Student: The target is a tail assembly chaperone from an unclassified Comamonas, possibly just one domain of it.

Its sequence is: MAIKLGNRPETFAQRTVTFPMPDGTTGKIKYKGVYRTRTDFGEMLDQMNADKEDGPAVDEKTRWEQLFSQGSESNGRFLVAAIKTWDAEIELDVESLTQFSDELPGGAAALLEDYRQICLNGRLGN

The starting minibinder, 65 residues long, is: SEKAEEVKRLKKELSEEDKETVDIIRKKAKKRGYSEEFISEILLEVIDASFQGDYGEVFFIYNAL

The two are predicted to dock like this:
């Protein structure tokens, strides 16, 4: 097979992540990520960070709640941009993926890292 | 603070790549306006994840900030 440049498929090939569920079983998700080059991935990160408000005041009484609430939305938005299709019975929208990131952070973290590794390093992550 | 000193001590034991990641996360947390004490708490979680090789958790925290 000849190696060619300039081919921009819609998605990467299907991948599988596993993560622990709260009930002790192993969760498993198959997904196809949106194809992004290393430069495209950098632009994605820059855009995600630019959409956040800079230096908001932090209520020290609820700082952990604020971090995790804002973080779940940030991670949810990342996953909506990264995942083209998946086999989870969860809609690929910001509200649903914010909830997913909040309730199943191990799954969100696994997907985030798997997608990052493909984009940056071309690795078939383990 | 006690946590800030613990961060300094434990950070020295990380790989150079992981030290750089901690510095990036520190900068992000400062930009968000978190107190130095809370930043130290966040960084201890990042360092712990790094020692375990849990880079999904590290990226999860990075993206949360």
């Amino acid at each position: 097979m000849a190696i060619k440049l300039g081919n921009r498929p819609e998605t990467f090939a299907q991948r599988t992540v596993t993560f622990p569920m709260p009930d002790g079983t192993t969760g498993k998700i198959k997904y196809k990520g949106v194809y992004r080059t290393r430069t495209d991935f950098g632009e994605m990160l820059d855009q995600m960070n630019a959409d956040k408000e800079d230096g908001p005041a932090v209520d020290e009484k609820t700082r952990w709640e604020q971090l995790f609430s804002q973080g779940s939305e940030s991670n949810g938005r990342f996953l909506v941009a990264a995942i083209k299709t998946w086999d989870a019975e969860i809609e690929l929208d910001v509200e649903s993926l914010t909830q997913f990131s909040d309730e199943l952070p191990g799954g969100a973290a696994a997907l985030l890292e798997d997608y990052r590794q493909i984009c940056l390093n071309g690795r078939l992550g383990n | 603070s006690e946590k800030a000193e613990e961060v300094k001590r434990l950070k020295k034991e990380l790989s150079e790549e992981d030290k750089e990641t901690v510095d990036i996360i520190r900068k992000k947390a400062k930009k968000r306006g978190y107190s130095e004490e809370f930043i130290s708490e966040i960084l201890l979680e990042v360092i712990d994840a790094s020692f375990q090789g849990d880079y999904g958790e590290v990226f999860f925290i990075y993206n949360a900030l």

What is the site like?

Tutor: It is mostly helical. The target offers hydrophobic side chains, including Phe41, Leu45, Trp64, Leu67, Phe68, Phe78 and Leu112, among polar ones such as Lys52, Arg63, Gln70, Asn75 and Arg116. All structures and binding effects here are computed and await experimental confirmation. Each design mutates the reference, meaning the best binder so far.

Student: Assume Y55L+A64I is introduced in the binder's fourth helix, where Tyr55 grazes target Glu113 and Arg116, and Ala64 rests on target Gly71. Is binding predicted to drop?

Tutor: Yes, it is. Leu55 only brushes target Arg116, while Ile64 adds target Leu67. Binder Glu41 and Phe60 each lose a hydrogen bond, so the bulkier isoleucine may nudge the helices apart.

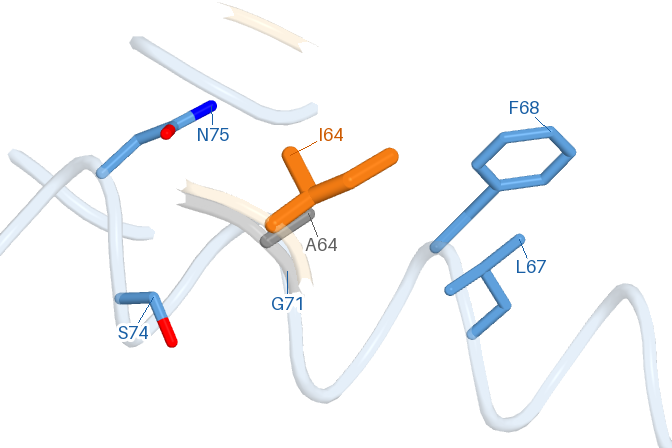
A64I near target Leu67, Gly71 and Asn75, with the old side chain gray, the new one orange and target residues blue. Here and below, any dashes link polar atoms that lie close in one sampled model; the text follows the consensus of the predictions, so the two can differ.

Student: Is K28L+E41Y favourable? Binder Lys28, in helix two, hydrogen-bonds to target Asn49 near the like-charged Lys52. Binder Glu41, in helix three, salt-bridges to target Arg63 and both touches and hydrogen-bonds to Trp64.

Tutor: No, it is predicted to be unfavourable. Leu28 hardly reaches target Asn49, and Tyr41 merely leans on target Trp64. Giving up those polar links probably costs more than removing the repulsion gains.

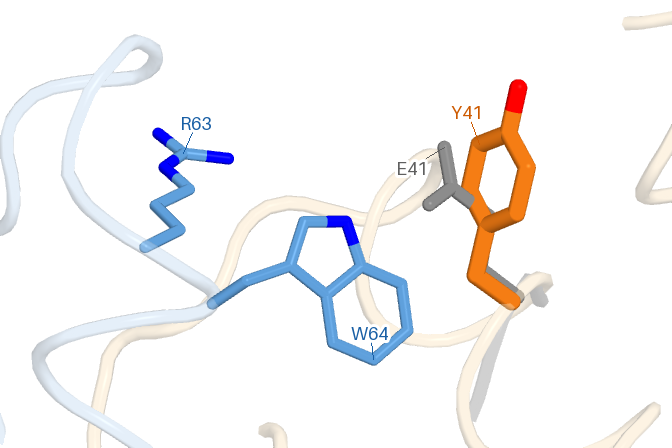
E41Y beside target Arg63 and Trp64.

Student: In helix four, binder Gly56 skims target Ala109 and Glu113. Binder Asn63 hydrogen-bonds to target Lys52, Ser74 and Asn75 and touches Phe78. With G56W+N63L as the only difference, does binding stay the same?

Tutor: No, predicted binding falls sharply, and no reliable bound arrangement emerges. Tryptophan may not fit where glycine sat, but the two mutations can't be judged separately.

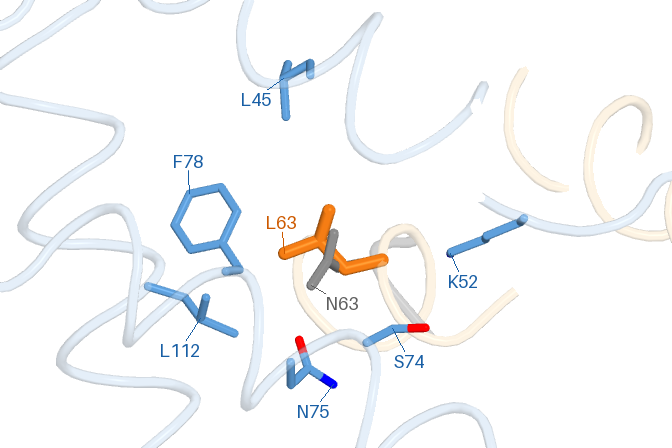
N63L, overlaid on the reference pose, near target Asn75, Phe78 and Leu112.

Student: Would ordering F60I+A64T give me a better binder? Binder Phe60, in helix four, touches target Asn75, Pro105, Ala108, Ala109 and Leu112, with a backbone hydrogen bond to Asn75. Binder Ala64 sits against target Gly71.

Tutor: No, a worse one is predicted. Ile60 keeps only target Ala109, although Thr64 adds target Leu67 and a hydrogen bond to Asn75. Both newcomers are beta-branched, which may suit this closely seated helix poorly.

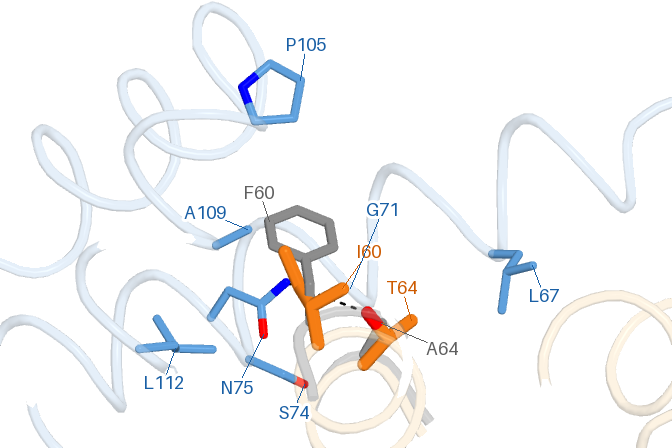
F60I and A64T near target Gly71, Asn75 and Ala109.

Student: What does R32E+E57K do to binding strength? Binder Arg32, in helix two, hydrogen-bonds to target Gln70 and the Glu53 backbone and lies against Pro56. Binder Glu57, in helix four, grazes target Ala109.

Tutor: Predicted strength decreases. Lys57 has no lasting partner, and binder residues 32 to 35 engage target Lys61 instead. That rearrangement may explain why binder Glu41 loses its salt bridge.

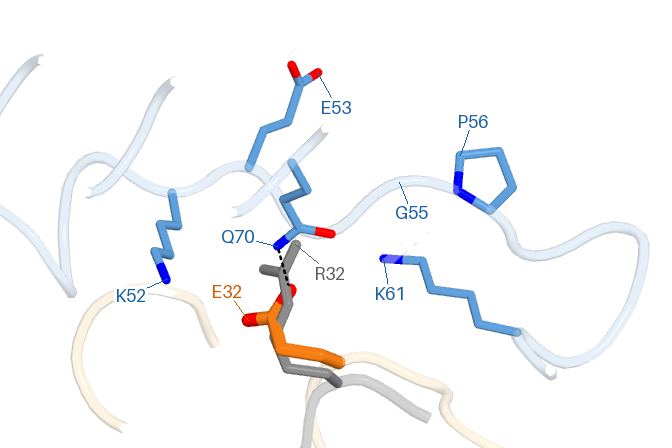
R32E near target Glu53, Lys61 and Gln70.

Student: Assume K28H+E45Y goes in. Binder Lys28 bonds to target Asn49 close to Lys52, while binder Glu45, in helix three, has no stable contact. Is binding predicted to drop?

Tutor: No, it is predicted to rise, and this becomes the reference. His28 makes no lasting contact, but Tyr45 settles against target Trp64 and Phe68. The pose shifts, and binder Phe59 loses target Leu45 and Phe78. The added aromatic packing plausibly helps, as might removing a positive charge near target Lys52.

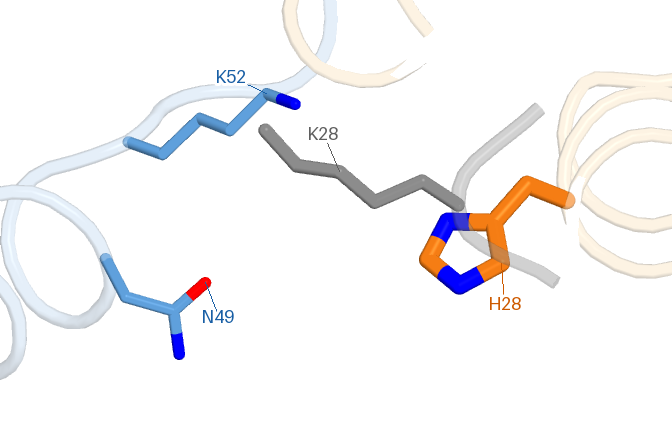
K28H beside target Asn49 and Lys52.

Student: Is I61M+N63Y favourable? In helix four, binder Ile61 brushes target Leu67 and Phe68, and binder Asn63 now has just a backbone hydrogen bond to target Lys52.

Tutor: No, it is predicted to be strongly unfavourable. Met61 meets target Leu67, and Tyr63 reaches target Leu45, Phe78 and Leu112. Yet binder Tyr45 and Ala64 lose contacts, so the large ring may fill its pocket at its neighbours' expense.

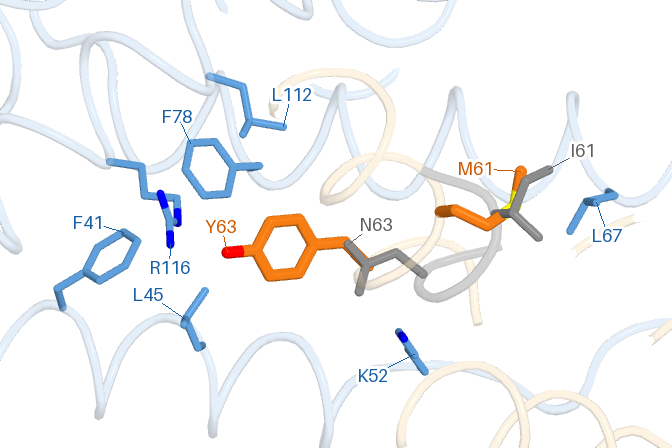
N63Y and I61M near target Leu45, Leu67, Phe78 and Leu112.

Student: Binder Phe38, in helix three, lies across target Arg63, Trp64 and Leu67. Binder Ala64 touches target Leu67, and its backbone bonds to Gln70. Does F38T+A64V leave binding unchanged?

Tutor: No, predicted binding decreases greatly, with no trustworthy pose to inspect. Threonine probably can't cover the ring's footprint, and valine may crowd a tight spot.

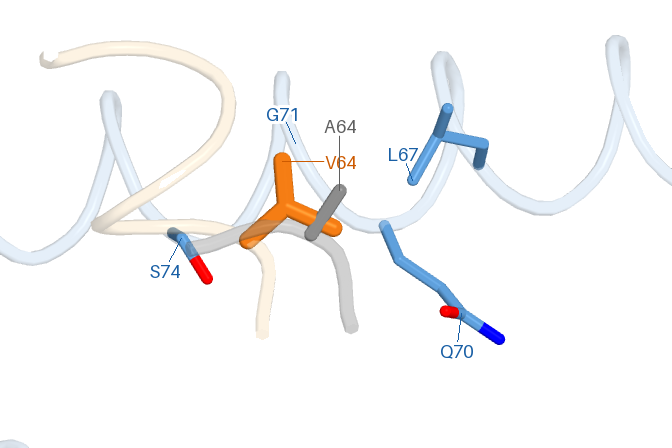
A64V near target Leu67, Gln70 and Gly71.

Student: Would F60S+N63L give a better binder? Binder Phe60 currently rests on target Phe68, Gly71 and Asn75, and binder Asn63 has its backbone bond to target Lys52.

Tutor: Yes, a better one is predicted, and it becomes the reference. Ser60 makes a backbone hydrogen bond to target Asn75. Leu63 nestles against target Phe78 and Leu112, with backbone bonds to Lys52 and Ser74. The pose shifts, and binder Phe59 regains target Leu45 and Phe78. Leucine suits that hydrophobic pocket, and the small serine may let the helix settle. This also casts suspicion on G56W in the earlier pairing with N63L.

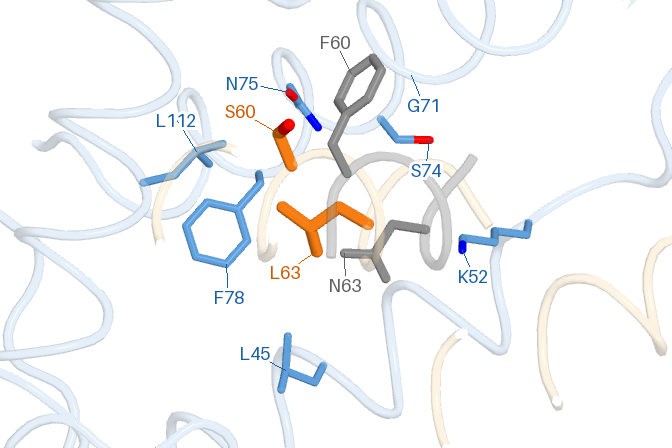
N63L and F60S near target Asn75, Phe78 and Leu112.

Student: What is the impact of I42V+Y55V? Binder Ile42, in helix three, contacts target Leu67, and binder Tyr55 skims target Glu113 and Arg116.

Tutor: Predicted binding weakens greatly. Val42 touches target Trp64 and Leu67, Val55 touches target Glu113, and binder Phe59 loses target Leu45. Those contacts don't explain so large a fall, though valine's low helix propensity might contribute.

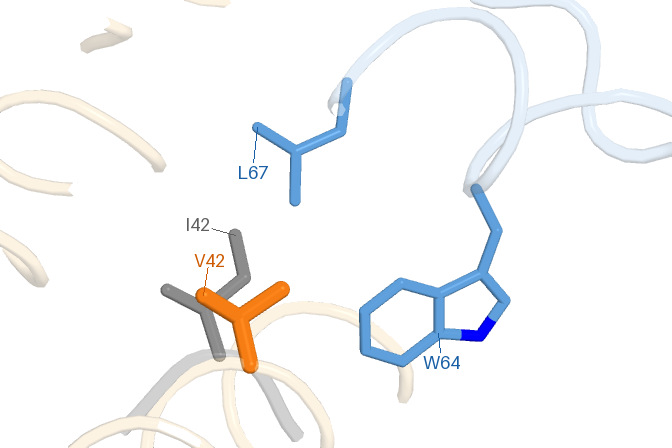
I42V beside target Trp64 and Leu67.

Student: Assume H28K+E57Q is introduced. Binder His28 has no steady partner, and binder Glu57 just reaches target Ala109. Is binding predicted to drop?

Tutor: No, it is predicted to stay about level, so the reference stands. Lys28 is again near target Lys52, Gln57 rests on target Ala109, and binder Tyr45 loses target Phe68. Restoring lysine seems to cost little, hinting that Tyr45 drove the earlier gain, unless Gln57 compensates.

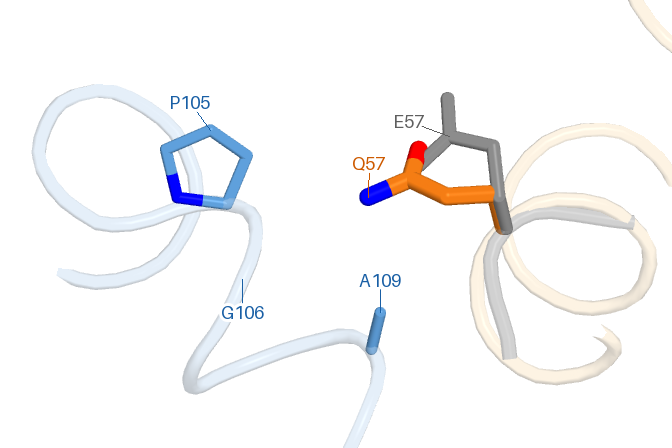
E57Q near target Pro105, Gly106 and Ala109.

Student: Is E17L+S35E favourable? Binder Glu17, in helix two, grazes target Arg123 and Leu124, and binder Ser35, in a loop, grazes target Glu60.

Tutor: No, the prediction is unfavourable. Leu17 finds no stable partner. Glu35 salt-bridges to target Arg63 but presses against the like-charged Glu60, and binder Phe38 loses target Leu67. Repulsion and lost packing may outweigh the new bridge.

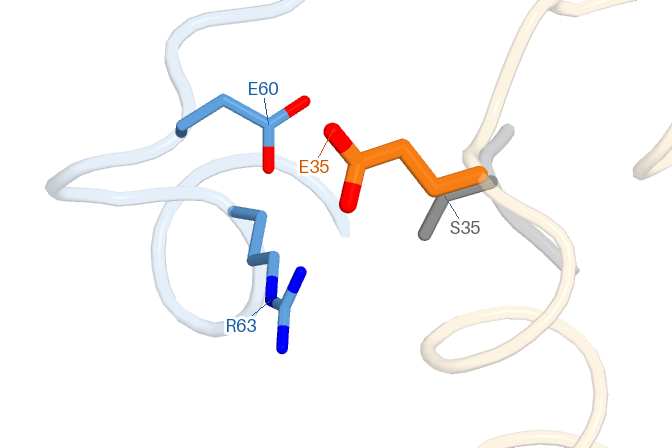
S35E beside target Glu60 and Arg63.

Student: Binder Phe38 covers target Arg63, Trp64 and Leu67, while binder Glu41 bonds to the first two. If F38K+E41M is the only difference, does binding stay the same?

Tutor: No, it is predicted to decrease sharply. Lys38 turns to target Thr62, Met41 keeps only its packing against target Trp64, and binder Ile42 loses target Leu67. This patch appears to lose its hydrophobic cover and polar anchors together.

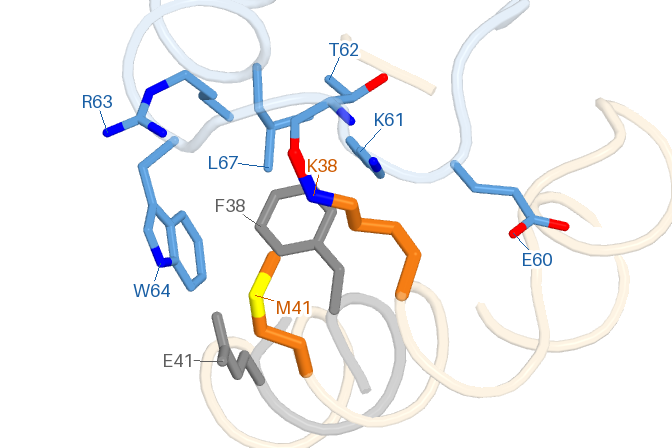
F38K and E41M near target Thr62, Arg63, Trp64 and Leu67.

Student: Would ordering E41Y+Y55N improve on the reference? Binder Glu41 holds target Arg63 and Trp64, and binder Tyr55 lightly touches target Glu113 and Arg116.

Tutor: No, a worse binder is predicted. Asn55 meets target Glu113. Tyr41 lies against target Trp64 but again lacks the salt bridge and hydrogen bond, a likely cause shared with the earlier E41Y design.

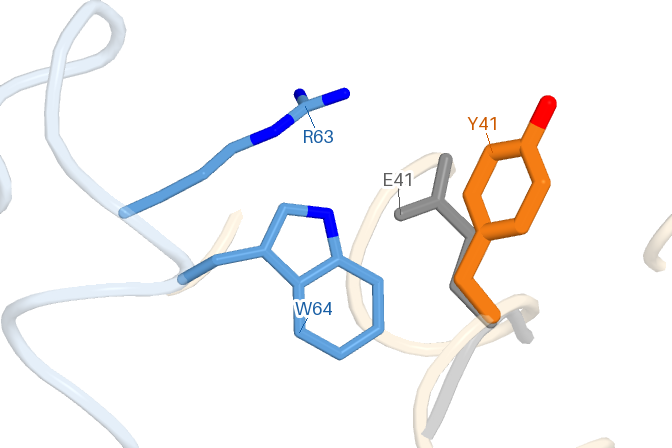
E41Y next to target Arg63 and Trp64.

Student: How does Y34F+F59M affect binding strength? Binder Tyr34, in a loop, touches target Val58 and hydrogen-bonds to Gln70. Binder Phe59, in helix four, sits among target Phe41, Leu45, Phe78, Leu112 and Arg116.

Tutor: Predicted strength decreases. Phe34 keeps target Val58 but has no hydroxyl for Gln70. Met59 no longer reaches target Phe41 or Leu45, probably filling the pocket less fully than a ring. Either loss could matter.

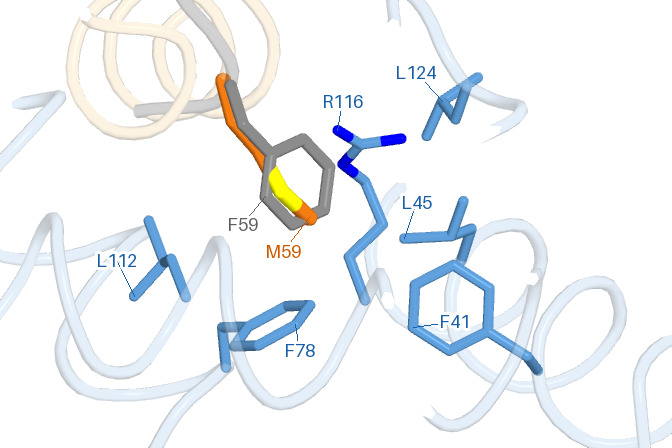
F59M among target Phe41, Leu45, Phe78 and Leu112.

Student: Assume E41N+I61A is introduced. Binder Glu41 bonds to target Arg63 and Trp64, and binder Ile61 only brushes target Phe68. Is binding predicted to drop?

Tutor: Yes, steeply. Asn41 touches target Trp64 without either bond, and Ala61 has no steady contact. A shorter, neutral amide seemingly can't replace the carboxylate, and isoleucine may also support the binder's own fold.

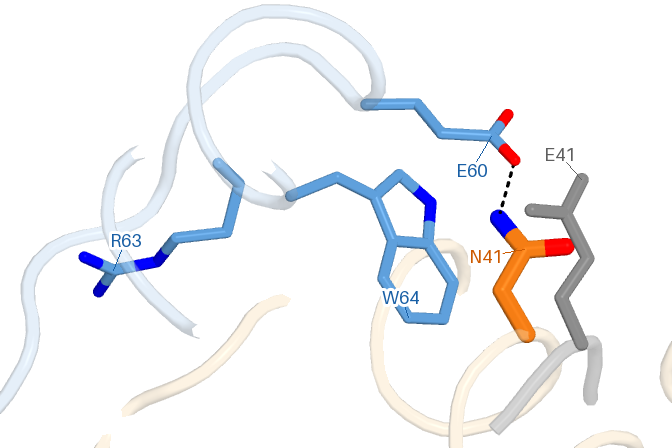
E41N near target Glu60, Arg63 and Trp64.

Student: Is E41R+E57D favourable? Binder Glu41 pairs with target Arg63 and Trp64, while binder Glu57 skims target Ala109.

Tutor: No, it is predicted to be unfavourable. Asp57 skims the same residue, but Arg41, still against target Trp64, puts positive charge beside target Arg63. Binder Glu37 takes over the salt bridge, apparently without making up the loss.

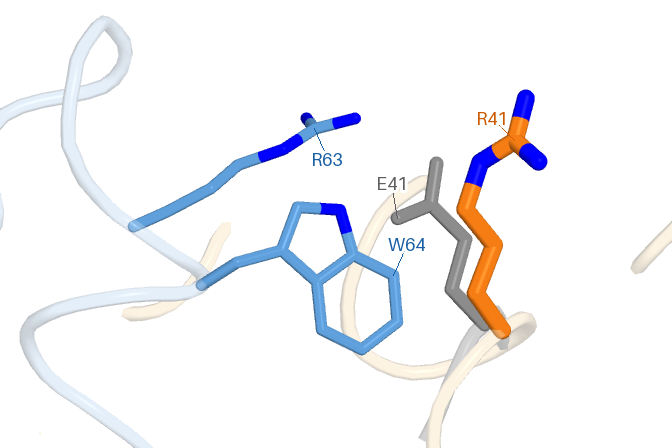
E41R beside target Arg63 and Trp64.

Student: Binder Phe59 fills the pocket around target Phe41, Leu45, Phe78 and Leu112, and binder Ile61 grazes target Phe68. Does F59Y+I61L leave binding the same?

Tutor: No, a large decrease is predicted. Tyr59 retains only target Phe78 and Arg116, Leu61 meets target Leu67, and binder Leu63 loses target Leu112. The hydroxyl may be unwelcome in that hydrophobic pocket, though Leu61 could share responsibility.

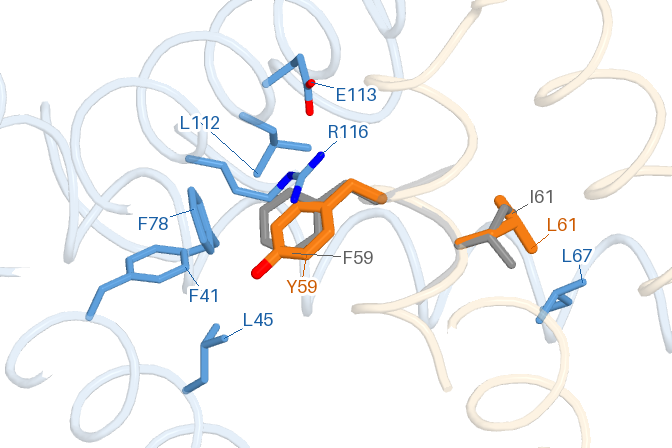
F59Y and I61L near target Leu67, Phe78, Leu112 and Arg116.

Student: Would E17D+F59D give a better binder? Binder Glu17 brushes target Arg123 and Leu124, and binder Phe59 occupies its pocket beside target Arg116.

Tutor: No, a far worse one is predicted. Asp17 has no lasting contact. Asp59 salt-bridges to target Arg116 but sits near the like-charged Glu113, and binder Leu63 loses target Phe78 and Leu112. An ion pair at the rim seems a poor trade for a filled pocket.

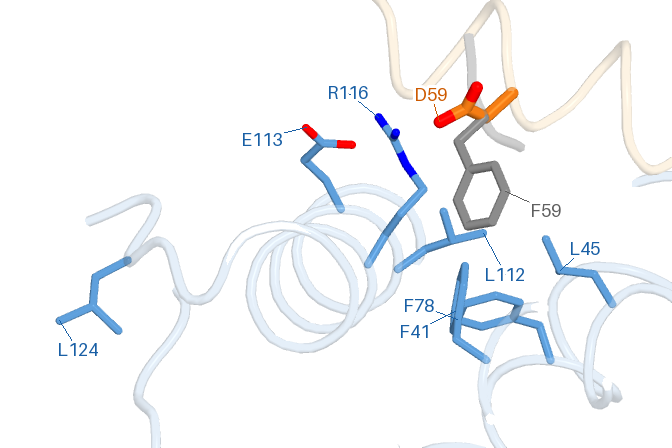
F59D near target Phe78, Glu113 and Arg116.

Student: Which design comes out best overall?

Tutor: The one carrying K28H+E45Y+F60S+N63L. It is predicted to bind far better than the start, with a confidently modelled interface.

Its sequence is: SEKAEEVKRLKKELSEEDKETVDIIRKHAKKRGYSEEFISEILLYVIDASFQGDYGEVFSIYLAL

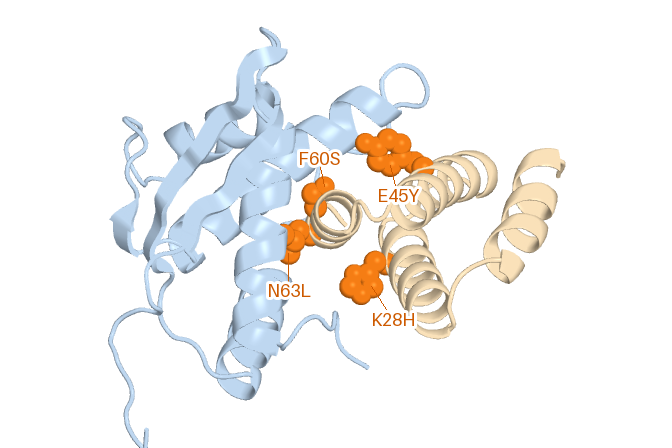
The final complex, with the target pale blue, the binder pale orange and side chains that differ from the start as orange spheres.

Student: What does this target want from a binder?

Tutor: The predictions favour covering two hydrophobic patches, though paired mutations leave each position's share uncertain. The pocket around target Phe78 and Leu112 prefers phenylalanine at binder position 59 and leucine at 63, with a small serine at 60 and alanine at 64. The patch of target Trp64, Leu67 and Phe68 suits binder Phe38, Ile42 and Tyr45. At the edges, the predictions favour binder Glu41 bonding to target Arg63 and Trp64, and binder Arg32 and Tyr34 bonding to target Gln70.

They disfavour replacing binder Glu41, putting polar groups at 38 or 59, beta-branching at 64, large rings at 56 or 63, and an acid beside target Glu60. Binder Tyr55 and Ile61 are also best kept: they make little target contact, yet every design changing either is predicted to bind less well.